# Editing a nanobody against a Marsarchaeota protein

The starting design was a nanobody modelled against a largely helical surface of the Nitrosopumilus output domain-containing protein from Candidatus Marsarchaeota group 2. All structures and binding effects described here were computed, not measured.

Target sequence: MVLPLSEREAEIADCVDKVLTEVLGEFAKRAIMITMNEKGITPSDIVNQPDRFMDGLRSVFGSGAGVLEKAFIFEVCKRFRVDTRSVANLSFADLVKRMRNHSEG

Starting nanobody: QVQLVESGGGLVQAGGSLRLSCAASGFTSNIVASHWYRQAPGKEREWVAAIMHRTGLTHYADSVKGRFTISRDNAKNTVYLQMNSLKPEDTAVYYCNVLVADEEFRLSHYWGQGTQVTVSS

Folding the sequences together gives this model.
Amino acid sequence: MVLPLSEREAEIADCVDKVLTEVLGEFAKRAIMITMNEKGITPSDIVNQPDRFMDGLRSVFGSGAGVLEKAFIFEVCKRFRVDTRSVANLSFADLVKRMRNHSEG
Amino acid sequence: QVQLVESGGGLVQAGGSLRLSCAASGFTSNIVASHWYRQAPGKEREWVAAIMHRTGLTHYADSVKGRFTISRDNAKNTVYLQMNSLKPEDTAVYYCNVLVADEEFRLSHYWGQGTQVTVSS
């Protein structure tokens, strides 16, 4: 799949939104995102400042947020048809940076 | 009023097992996730395990994978930590933490007072 940068960014953000909804439910997702926004962390940070987004998520959700991070990585790989072995050991933030810089995984 | 009560701690020989319980009462809002943390004397508190209440998905610290199992009983509003193959380094006060989202989309973490686990060699 070859997408312009802006469309790739939208797809990455959608992956995160989908995972948060499926794992936590719409109600909890909204609460988490509102709380993160009060700390100055917005949905645009998913792609623009993914390290900052993940740090905020760990702060709000707790240290067990690793389950969410693993799910984000898996969903992005699925959406972009990336072999999960090729991104083994990458953080979500590293994967986002790679996907923004390349037309394939 | 919101209360979390841990129980099930105690003294056990290395290789033994314990089951911790965290009973939640007074919650009128959705529990998003439950966590177990532990703190050994002179150390920072360490995350151990988490369970997502909607999906039942679990996540563990590497130091406890394969030995500890987190689970829940929704009817009793109780979360458990089954600890097997215990080691002296598991000695700590174990704390339950519950993340709640209310109808106004406010997040709150609630903590129990902790239960002591001591594993002798």
């Amino acid at each position: 799949m070859v997408l312009p940068l802006s469309e790739r960014e939208a797809e990455i953000a959608d992956c995160v939104d989908k995972v948060l909804t499926e794992v936590l439910g719409e109600f909890a997702k909204r609460a988490i995102m509102i709380t993160m926004n009060e700390k100055g962390i917005t949905p645009s940070d998913i792609v623009n400042q993914p390290d900052r987004f993940m740090d905020g998520l760990r702060s709000v959700f707790g240290s067990g947020a690793g389950v969410l991070e693993k799910a984000f990585i898996f969903e992005v790989c699925k959406r972009f048809r990336v072999d999960t072995r090729s991104v083994a050991n990458l953080s979500f933030a590293d994967l986002v940076k790679r996907m923004r810089n390349h037309s394939e995984g | 009023q919101v209360q979390l009560v841990e129980s099930g701690g105690g003294l056990v020989q290395a290789g033994g097992s314990l089951r911790l319980s965290c009973a939640a009462s007074g919650f009128t809002s959705n529990i998003v996730a439950s966590h177990w943390y532990r703190q050994a004397p002179g150390k920072e508190r360490e995350w151990v395990a988490a369970i997502m209440h909607r999906t039942g998905l679990t996540h563990y610290a590497d130091s406890v994978k394969g030995r500890f199992t987190i689970s829940r009983d929704n009817a009793k509003n109780t979360v458990y930590l089954q600890m097997n193959s215990l080691k002296p380094e598991d000695t700590a006060v174990y704390y339950c933490n519950v993340l709640v989202a209310d109808e106004e989309f406010r997040l709150s973490h609630y903590w129990g007072q902790g239960t002591q686990v001591t594993v002798s060699s």

Residues are numbered sequentially along each chain, not by an antibody scheme. The nanobody's CDR1 lay against target A28, F61 and G62, while framework residues Y37 and W47 met the target loop at S63 and G64. CDR2 covered the patch around target V23 and V67, and CDR3 ran along the target helix from F27 to T35. This design was the first lead.

## F to G at position 105

In CDR3, F105 rested against target F27, R30, A31 and I34. Changing it to glycine was predicted to impair binding severely. The design could not be placed reliably on the target, probably because glycine left no side chain to cover that helix face.

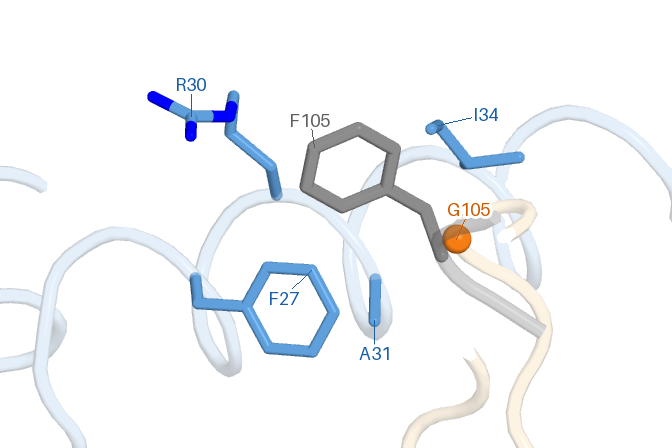
F to G at position 105 beside target F27, R30, A31 and I34, with the old side chain gray, the new residue orange and the target blue. In every panel, a dashed line is a polar contact in that particular model; some don't hold up in repeat predictions, and the text doesn't count them.

## R to W at position 54

Tryptophan replaced R54 of CDR2, which lay across target V23, L24 and G25. Predicted binding was greatly reduced. No dependable pose emerged, though a rigid indole may fit poorly where a flexible chain had lain.

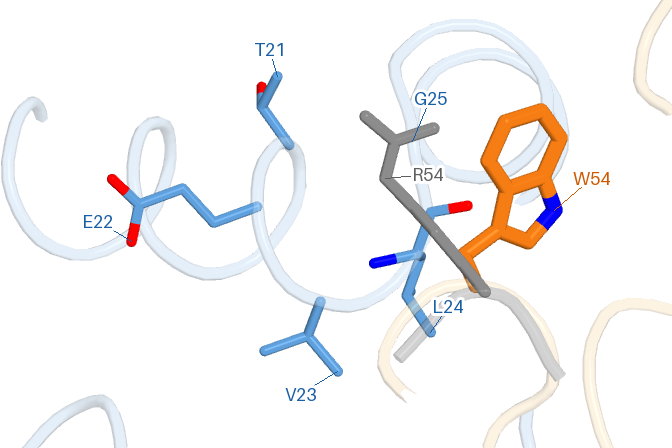
R to W at position 54, laid onto the earlier design's pose, near target T21 to G25.

## T to E at position 55 and F to L at position 105

Nanobody T55 touched target V23, and F105 covered target F27, R30, A31 and I34. Together, glutamate at 55 and leucine at 105 were predicted to be very damaging.

E55 touched target E22 as well as V23, L105 kept the ring's partners, and nanobody M52 reached target L68. Repulsion between the glutamates or loss of the aromatic surface could have been responsible, but neither edit was tested alone.

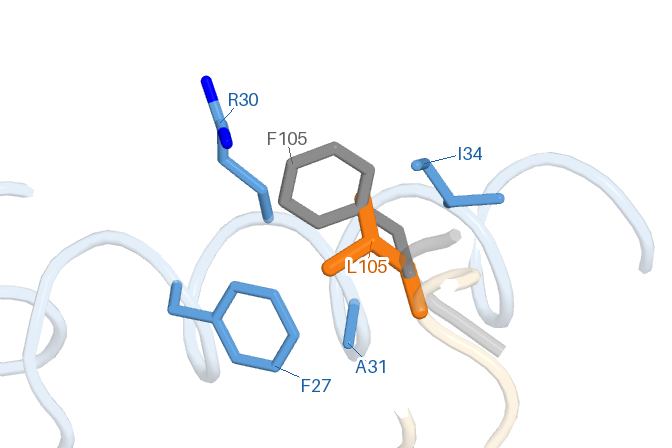
F to L at position 105 with target F27, R30, A31 and I34.

## L to M at position 99 and E to W at position 103

Within CDR3, L99 contacted target F61, while E103 only grazed target F27. With methionine and tryptophan in their places, predicted binding was essentially unchanged, and neither edit was kept. M99 still met target F61 and W103 settled against target F27, so added contact brought no evident benefit.

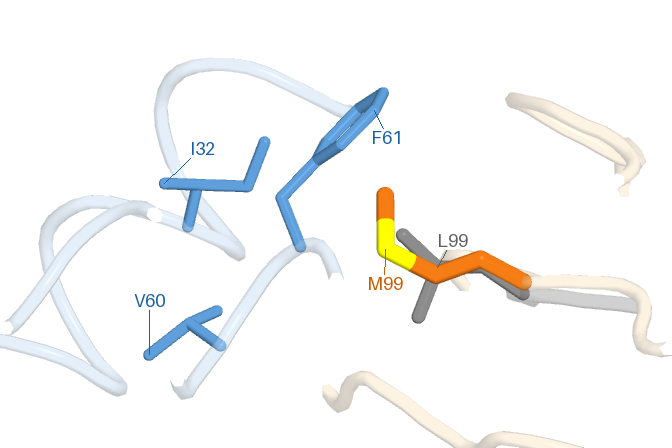
L to M at position 99 with target I32, V60 and F61.

## T to V at position 55 and F to Y at position 105

Valine replaced T55, beside target V23, and tyrosine replaced F105, on target F27, R30, A31 and I34. The pair was predicted to improve binding, and this design became the current lead.

Both residues kept their partners, and Y105 added a hydrogen bond to target R30. Nanobody H35 also gained a hydrogen bond to the target's G64 backbone, as did nanobody Y37 to target S63. Valine plausibly suited its nonpolar neighbour, while tyrosine offered a hydroxyl without giving up the ring. Either or both may have mattered.

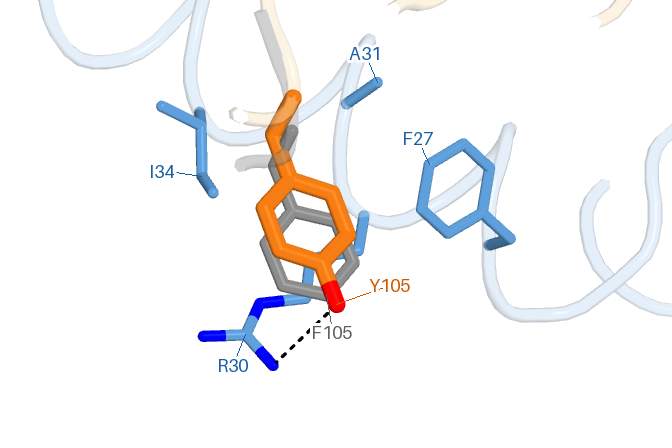
F to Y at position 105 with target F27, R30, A31 and I34.

## Y to W at position 105

Y105, which covered the target helix and hydrogen-bonded to its R30, was enlarged to tryptophan. This was predicted to diminish binding. W105 touched the same residues but lacked the hydrogen bond, and that loss or the extra bulk may explain the result.

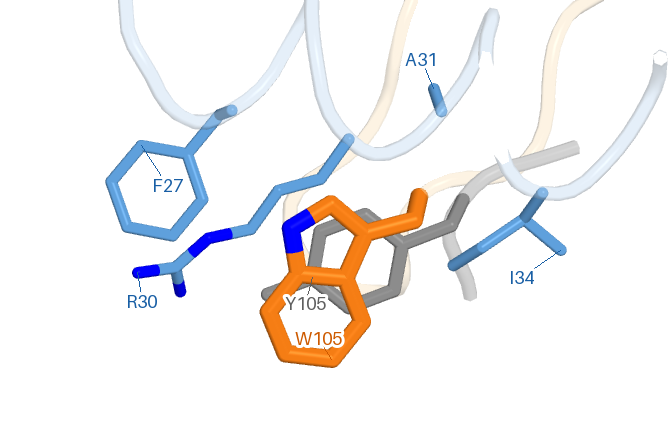
Y to W at position 105 with target F27, R30, A31 and I34.

## Y to D at position 105

Aspartate took the place of Y105 amid target F27, R30, A31 and I34. Predicted binding fell sharply. D105 formed a salt bridge with target R30 and still touched A31 and I34, but no longer lay against F27. A charge pair apparently could not replace a broad ring on this mostly nonpolar patch.

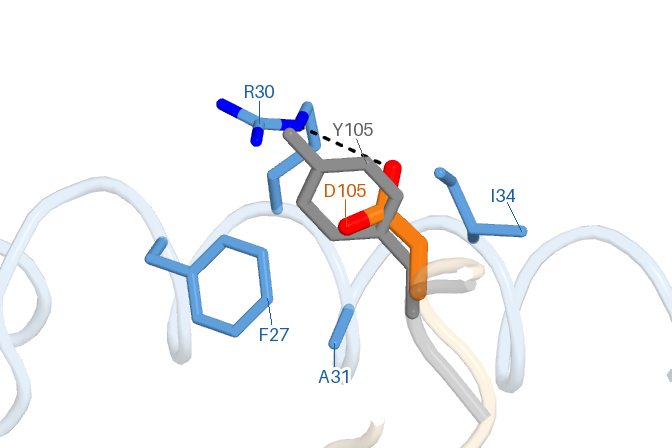
Y to D at position 105 with target F27, R30, A31 and I34.

## H to D at position 59

In the current lead, H59 of CDR2 sat against target G66, V67 and K70. Aspartate here was predicted to boost binding, and it was carried forward with V55 and Y105.

D59 gave up target G66, stayed against V67 and K70, and formed a salt bridge with K70. Histidine is mostly uncharged at neutral pH, so a carboxylate was probably the better partner for the lysine.

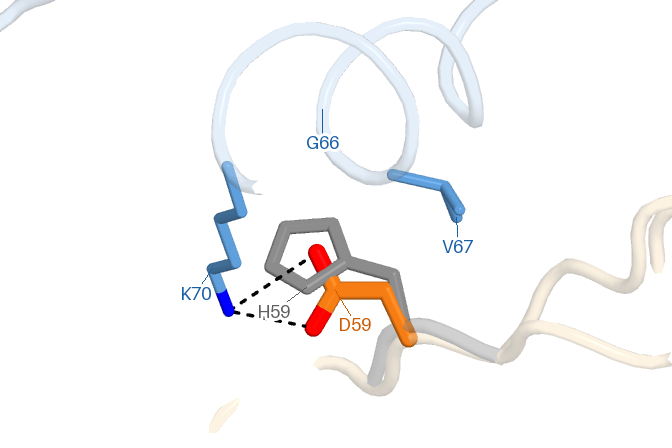
H to D at position 59 with target G66, V67 and K70.

## R to K at position 54 and L to F at position 57

Nanobody R54 now hydrogen-bonded to the backbone of target E22 besides touching V23, L24 and G25, and nanobody L57 spanned target V23 and V67. Lysine at 54 with phenylalanine at 57 was predicted to impair binding.

K54 preserved arginine's contacts, but F57 lost target V67, and nanobody D59 sat less closely against target K70. The ring may have unsettled this patch, although a cost from lysine could not be excluded.

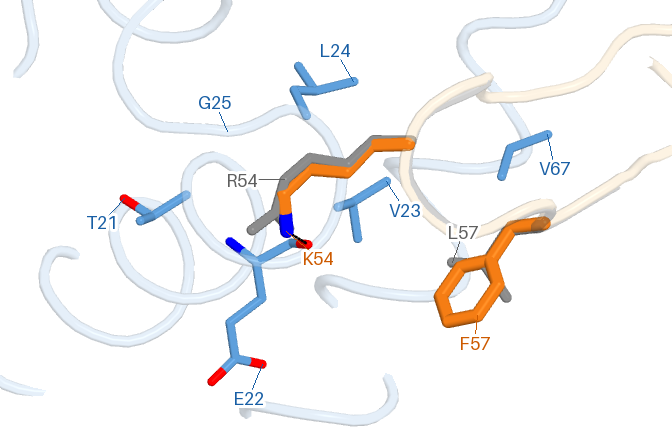
R to K at position 54 and L to F at position 57 with target T21 to G25 and V67.

## Y to R at position 105

Arginine was substituted for Y105, the residue covering target F27, R30, A31 and I34. Predicted binding was reduced. R105 lost target I34 and the hydrogen bond, and brought a positive charge near target R30. Its long chain still reached target F27, perhaps explaining why it cost less than aspartate.

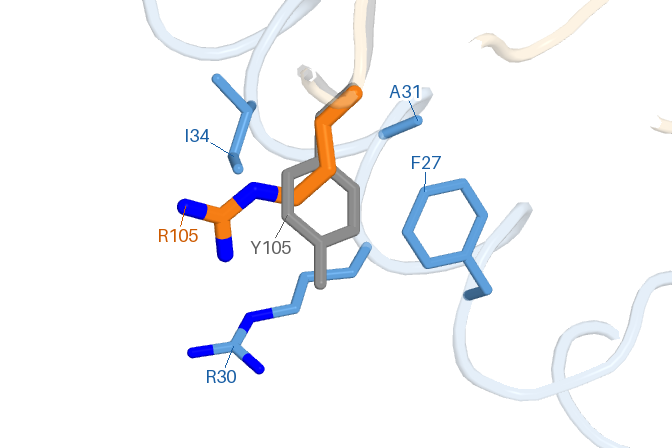
Y to R at position 105 with target F27, R30, A31 and I34.

## V to P at position 55

Nanobody V55 leaned on target V23. Proline in its place was predicted to be highly damaging.

P55 still touched V23, but its surroundings shifted. Nanobody R54 lost target L24 and traded its hydrogen bond to E22 for a backbone bond to V23, while nanobody H35 lost its bond to target G64. New contacts from nanobody N30 to target F27 and nanobody L107 to target V60 did not compensate. Proline's restricted backbone probably reshaped CDR2.

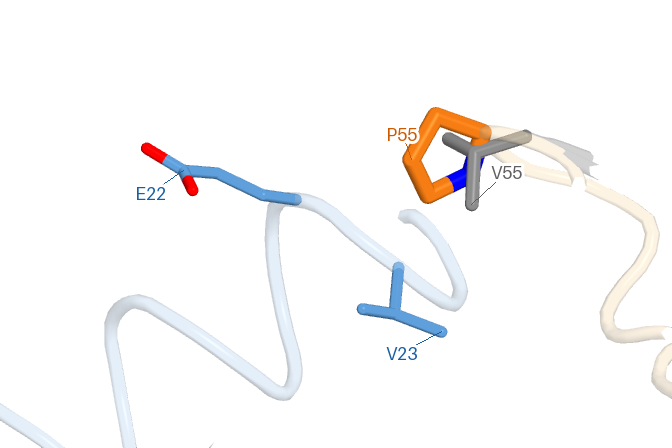
V to P at position 55 with target E22 and V23.

## D to L at position 59

D59, which touched target V67 and paired with target K70, was changed to leucine. The edit was predicted to diminish binding. L59 contacted target G66, V67 and K70 but could form no salt bridge, supporting the idea that charge mattered more here than coverage.

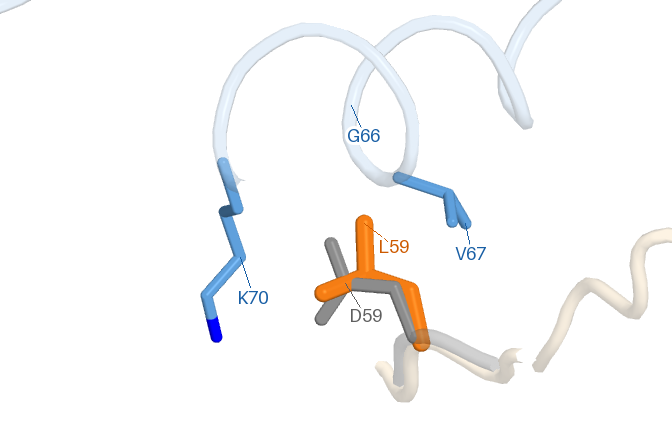
D to L at position 59 with target G66, V67 and K70.

## R to E at position 54

Glutamate reversed the charge of R54, which lay along target E22 to G25. Predicted binding was much reduced. The nanobody adopted a different pose, with E54 hydrogen-bonded to target S63 and touching G64. An acid near target E22 may have disfavored the original arrangement.

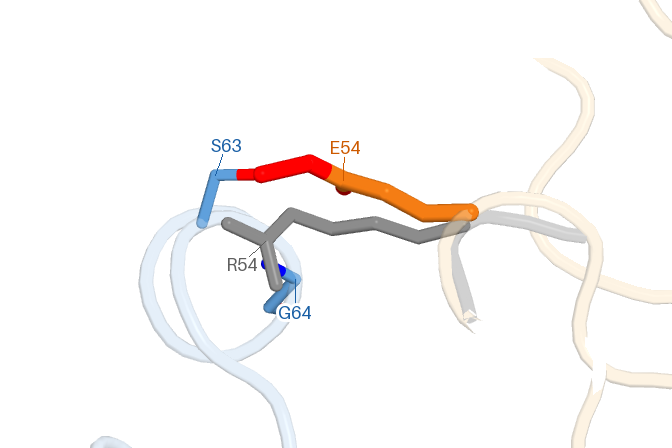
R to E at position 54 with target S63 and G64, the old binder laid onto the new pose.

## M to F at position 52

M52 of CDR2 nestled among target V23, F61 and V67. Phenylalanine was predicted to be tolerated, with no clear gain, so the current lead stood.

F52 additionally reached target L24, G64 and L68, while nanobody V32 lost target F61 and nanobody W47 lost target G64. The gains and losses may have cancelled.

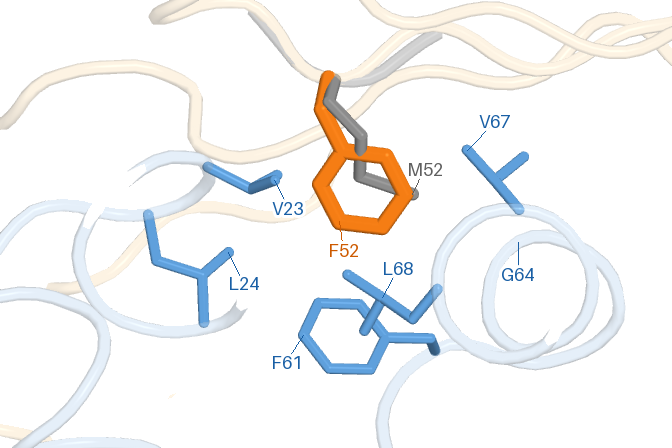
M to F at position 52 with target V23, L24, F61, G64, V67 and L68.

## R to I at position 54 and D to H at position 59

Isoleucine replaced R54, which ran along target E22 to G25, and histidine replaced D59, the partner of target K70. This combination was predicted to impair binding greatly.

I54 touched only target L24, and H59 met target G66, V67 and K70 without a salt bridge. Nanobody H35 gained contact with target F61 but lost its bond to G64. Both edits probably contributed, since histidine at 59 had already trailed aspartate and isoleucine kept little of arginine's reach.

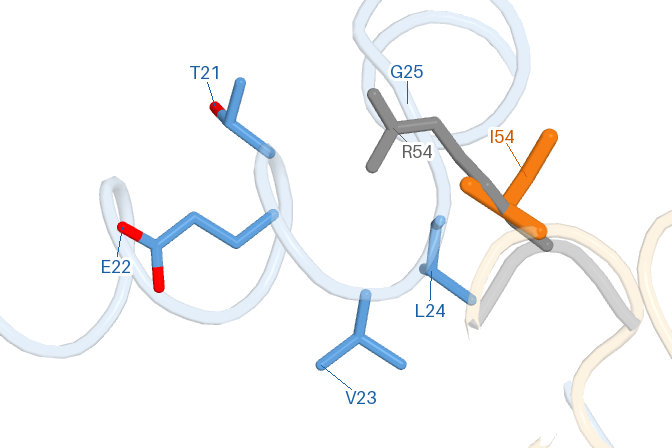
R to I at position 54 with target T21 to G25.

## R to N at position 54

R54, bonded to the target's E22 backbone and lying over V23, L24 and G25, was shortened to asparagine. Predicted binding dropped steeply. N54 kept the hydrogen bond and lost only target G25. The contacts alone did not explain so large an effect, though arginine's length or charge may have mattered.

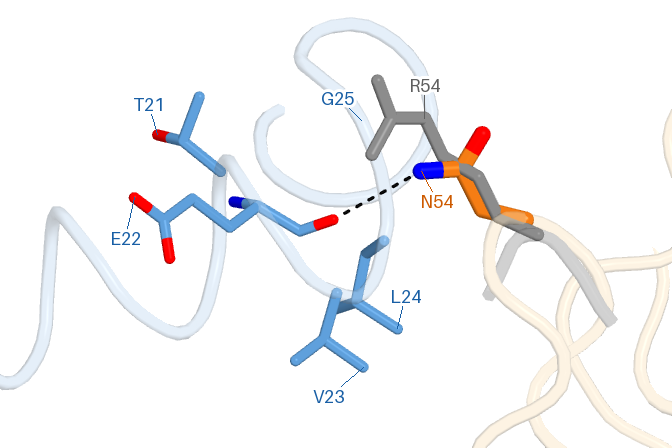
R to N at position 54 with target T21 to G25.

## M to V at position 52

Valine replaced M52 among target V23, F61 and V67. The edit was predicted to be advantageous, and the design became the current lead.

V52 touched target V23, L24 and V67 but not F61, which nanobody V32 also lost. Nanobody H35 gained contact with target F61, G62 and G64. A compact side chain may have let the neighbouring surfaces settle together more closely than methionine or phenylalanine allowed.

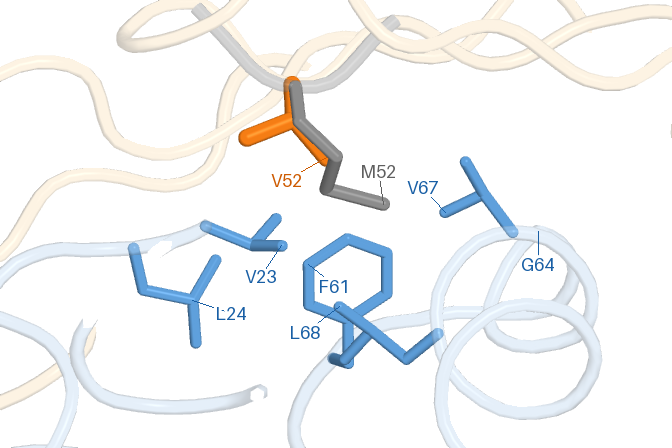
M to V at position 52 with target V23, L24, F61, G64, V67 and L68.

## The resulting design

The best design combined M to V at position 52, T to V at position 55, H to D at position 59 and F to Y at position 105. Its predicted binding was greatly improved over the start, and its interface was modelled with confidence.

Final nanobody: QVQLVESGGGLVQAGGSLRLSCAASGFTSNIVASHWYRQAPGKEREWVAAIVHRVGLTDYADSVKGRFTISRDNAKNTVYLQMNSLKPEDTAVYYCNVLVADEEYRLSHYWGQGTQVTVSS

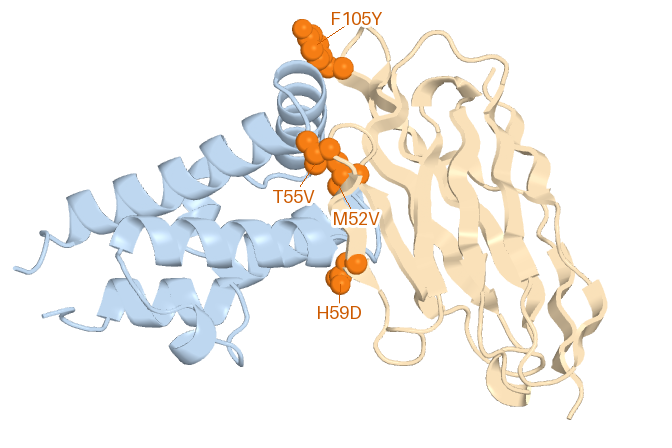
The final complex, with the target pale blue, the nanobody pale orange and the side chains that differ from the start as orange spheres.

## What this target wants from a binder

On the target helix bearing F27, R30, A31 and I34, the predictions favored an aromatic ring of moderate size at nanobody position 105, with tyrosine also able to hydrogen-bond to R30. Tryptophan and arginine were disfavored, and glycine and aspartate strongly so.

Around target V23 and V67, they favored compact nonpolar side chains: valine at nanobody position 52, alongside V55 and L57, whose individual merits were less certain. They also favored arginine at 54, along target E22 to G25, and aspartate at 59, opposite target K70. The remaining interface included nanobody H35, Y37, W47 and H109 against target V60 to G64, though these positions were never varied.

The predictions argued against replacing nanobody R54, putting proline at 55, removing the acid at 59, or trading the ring at 105 for a salt bridge.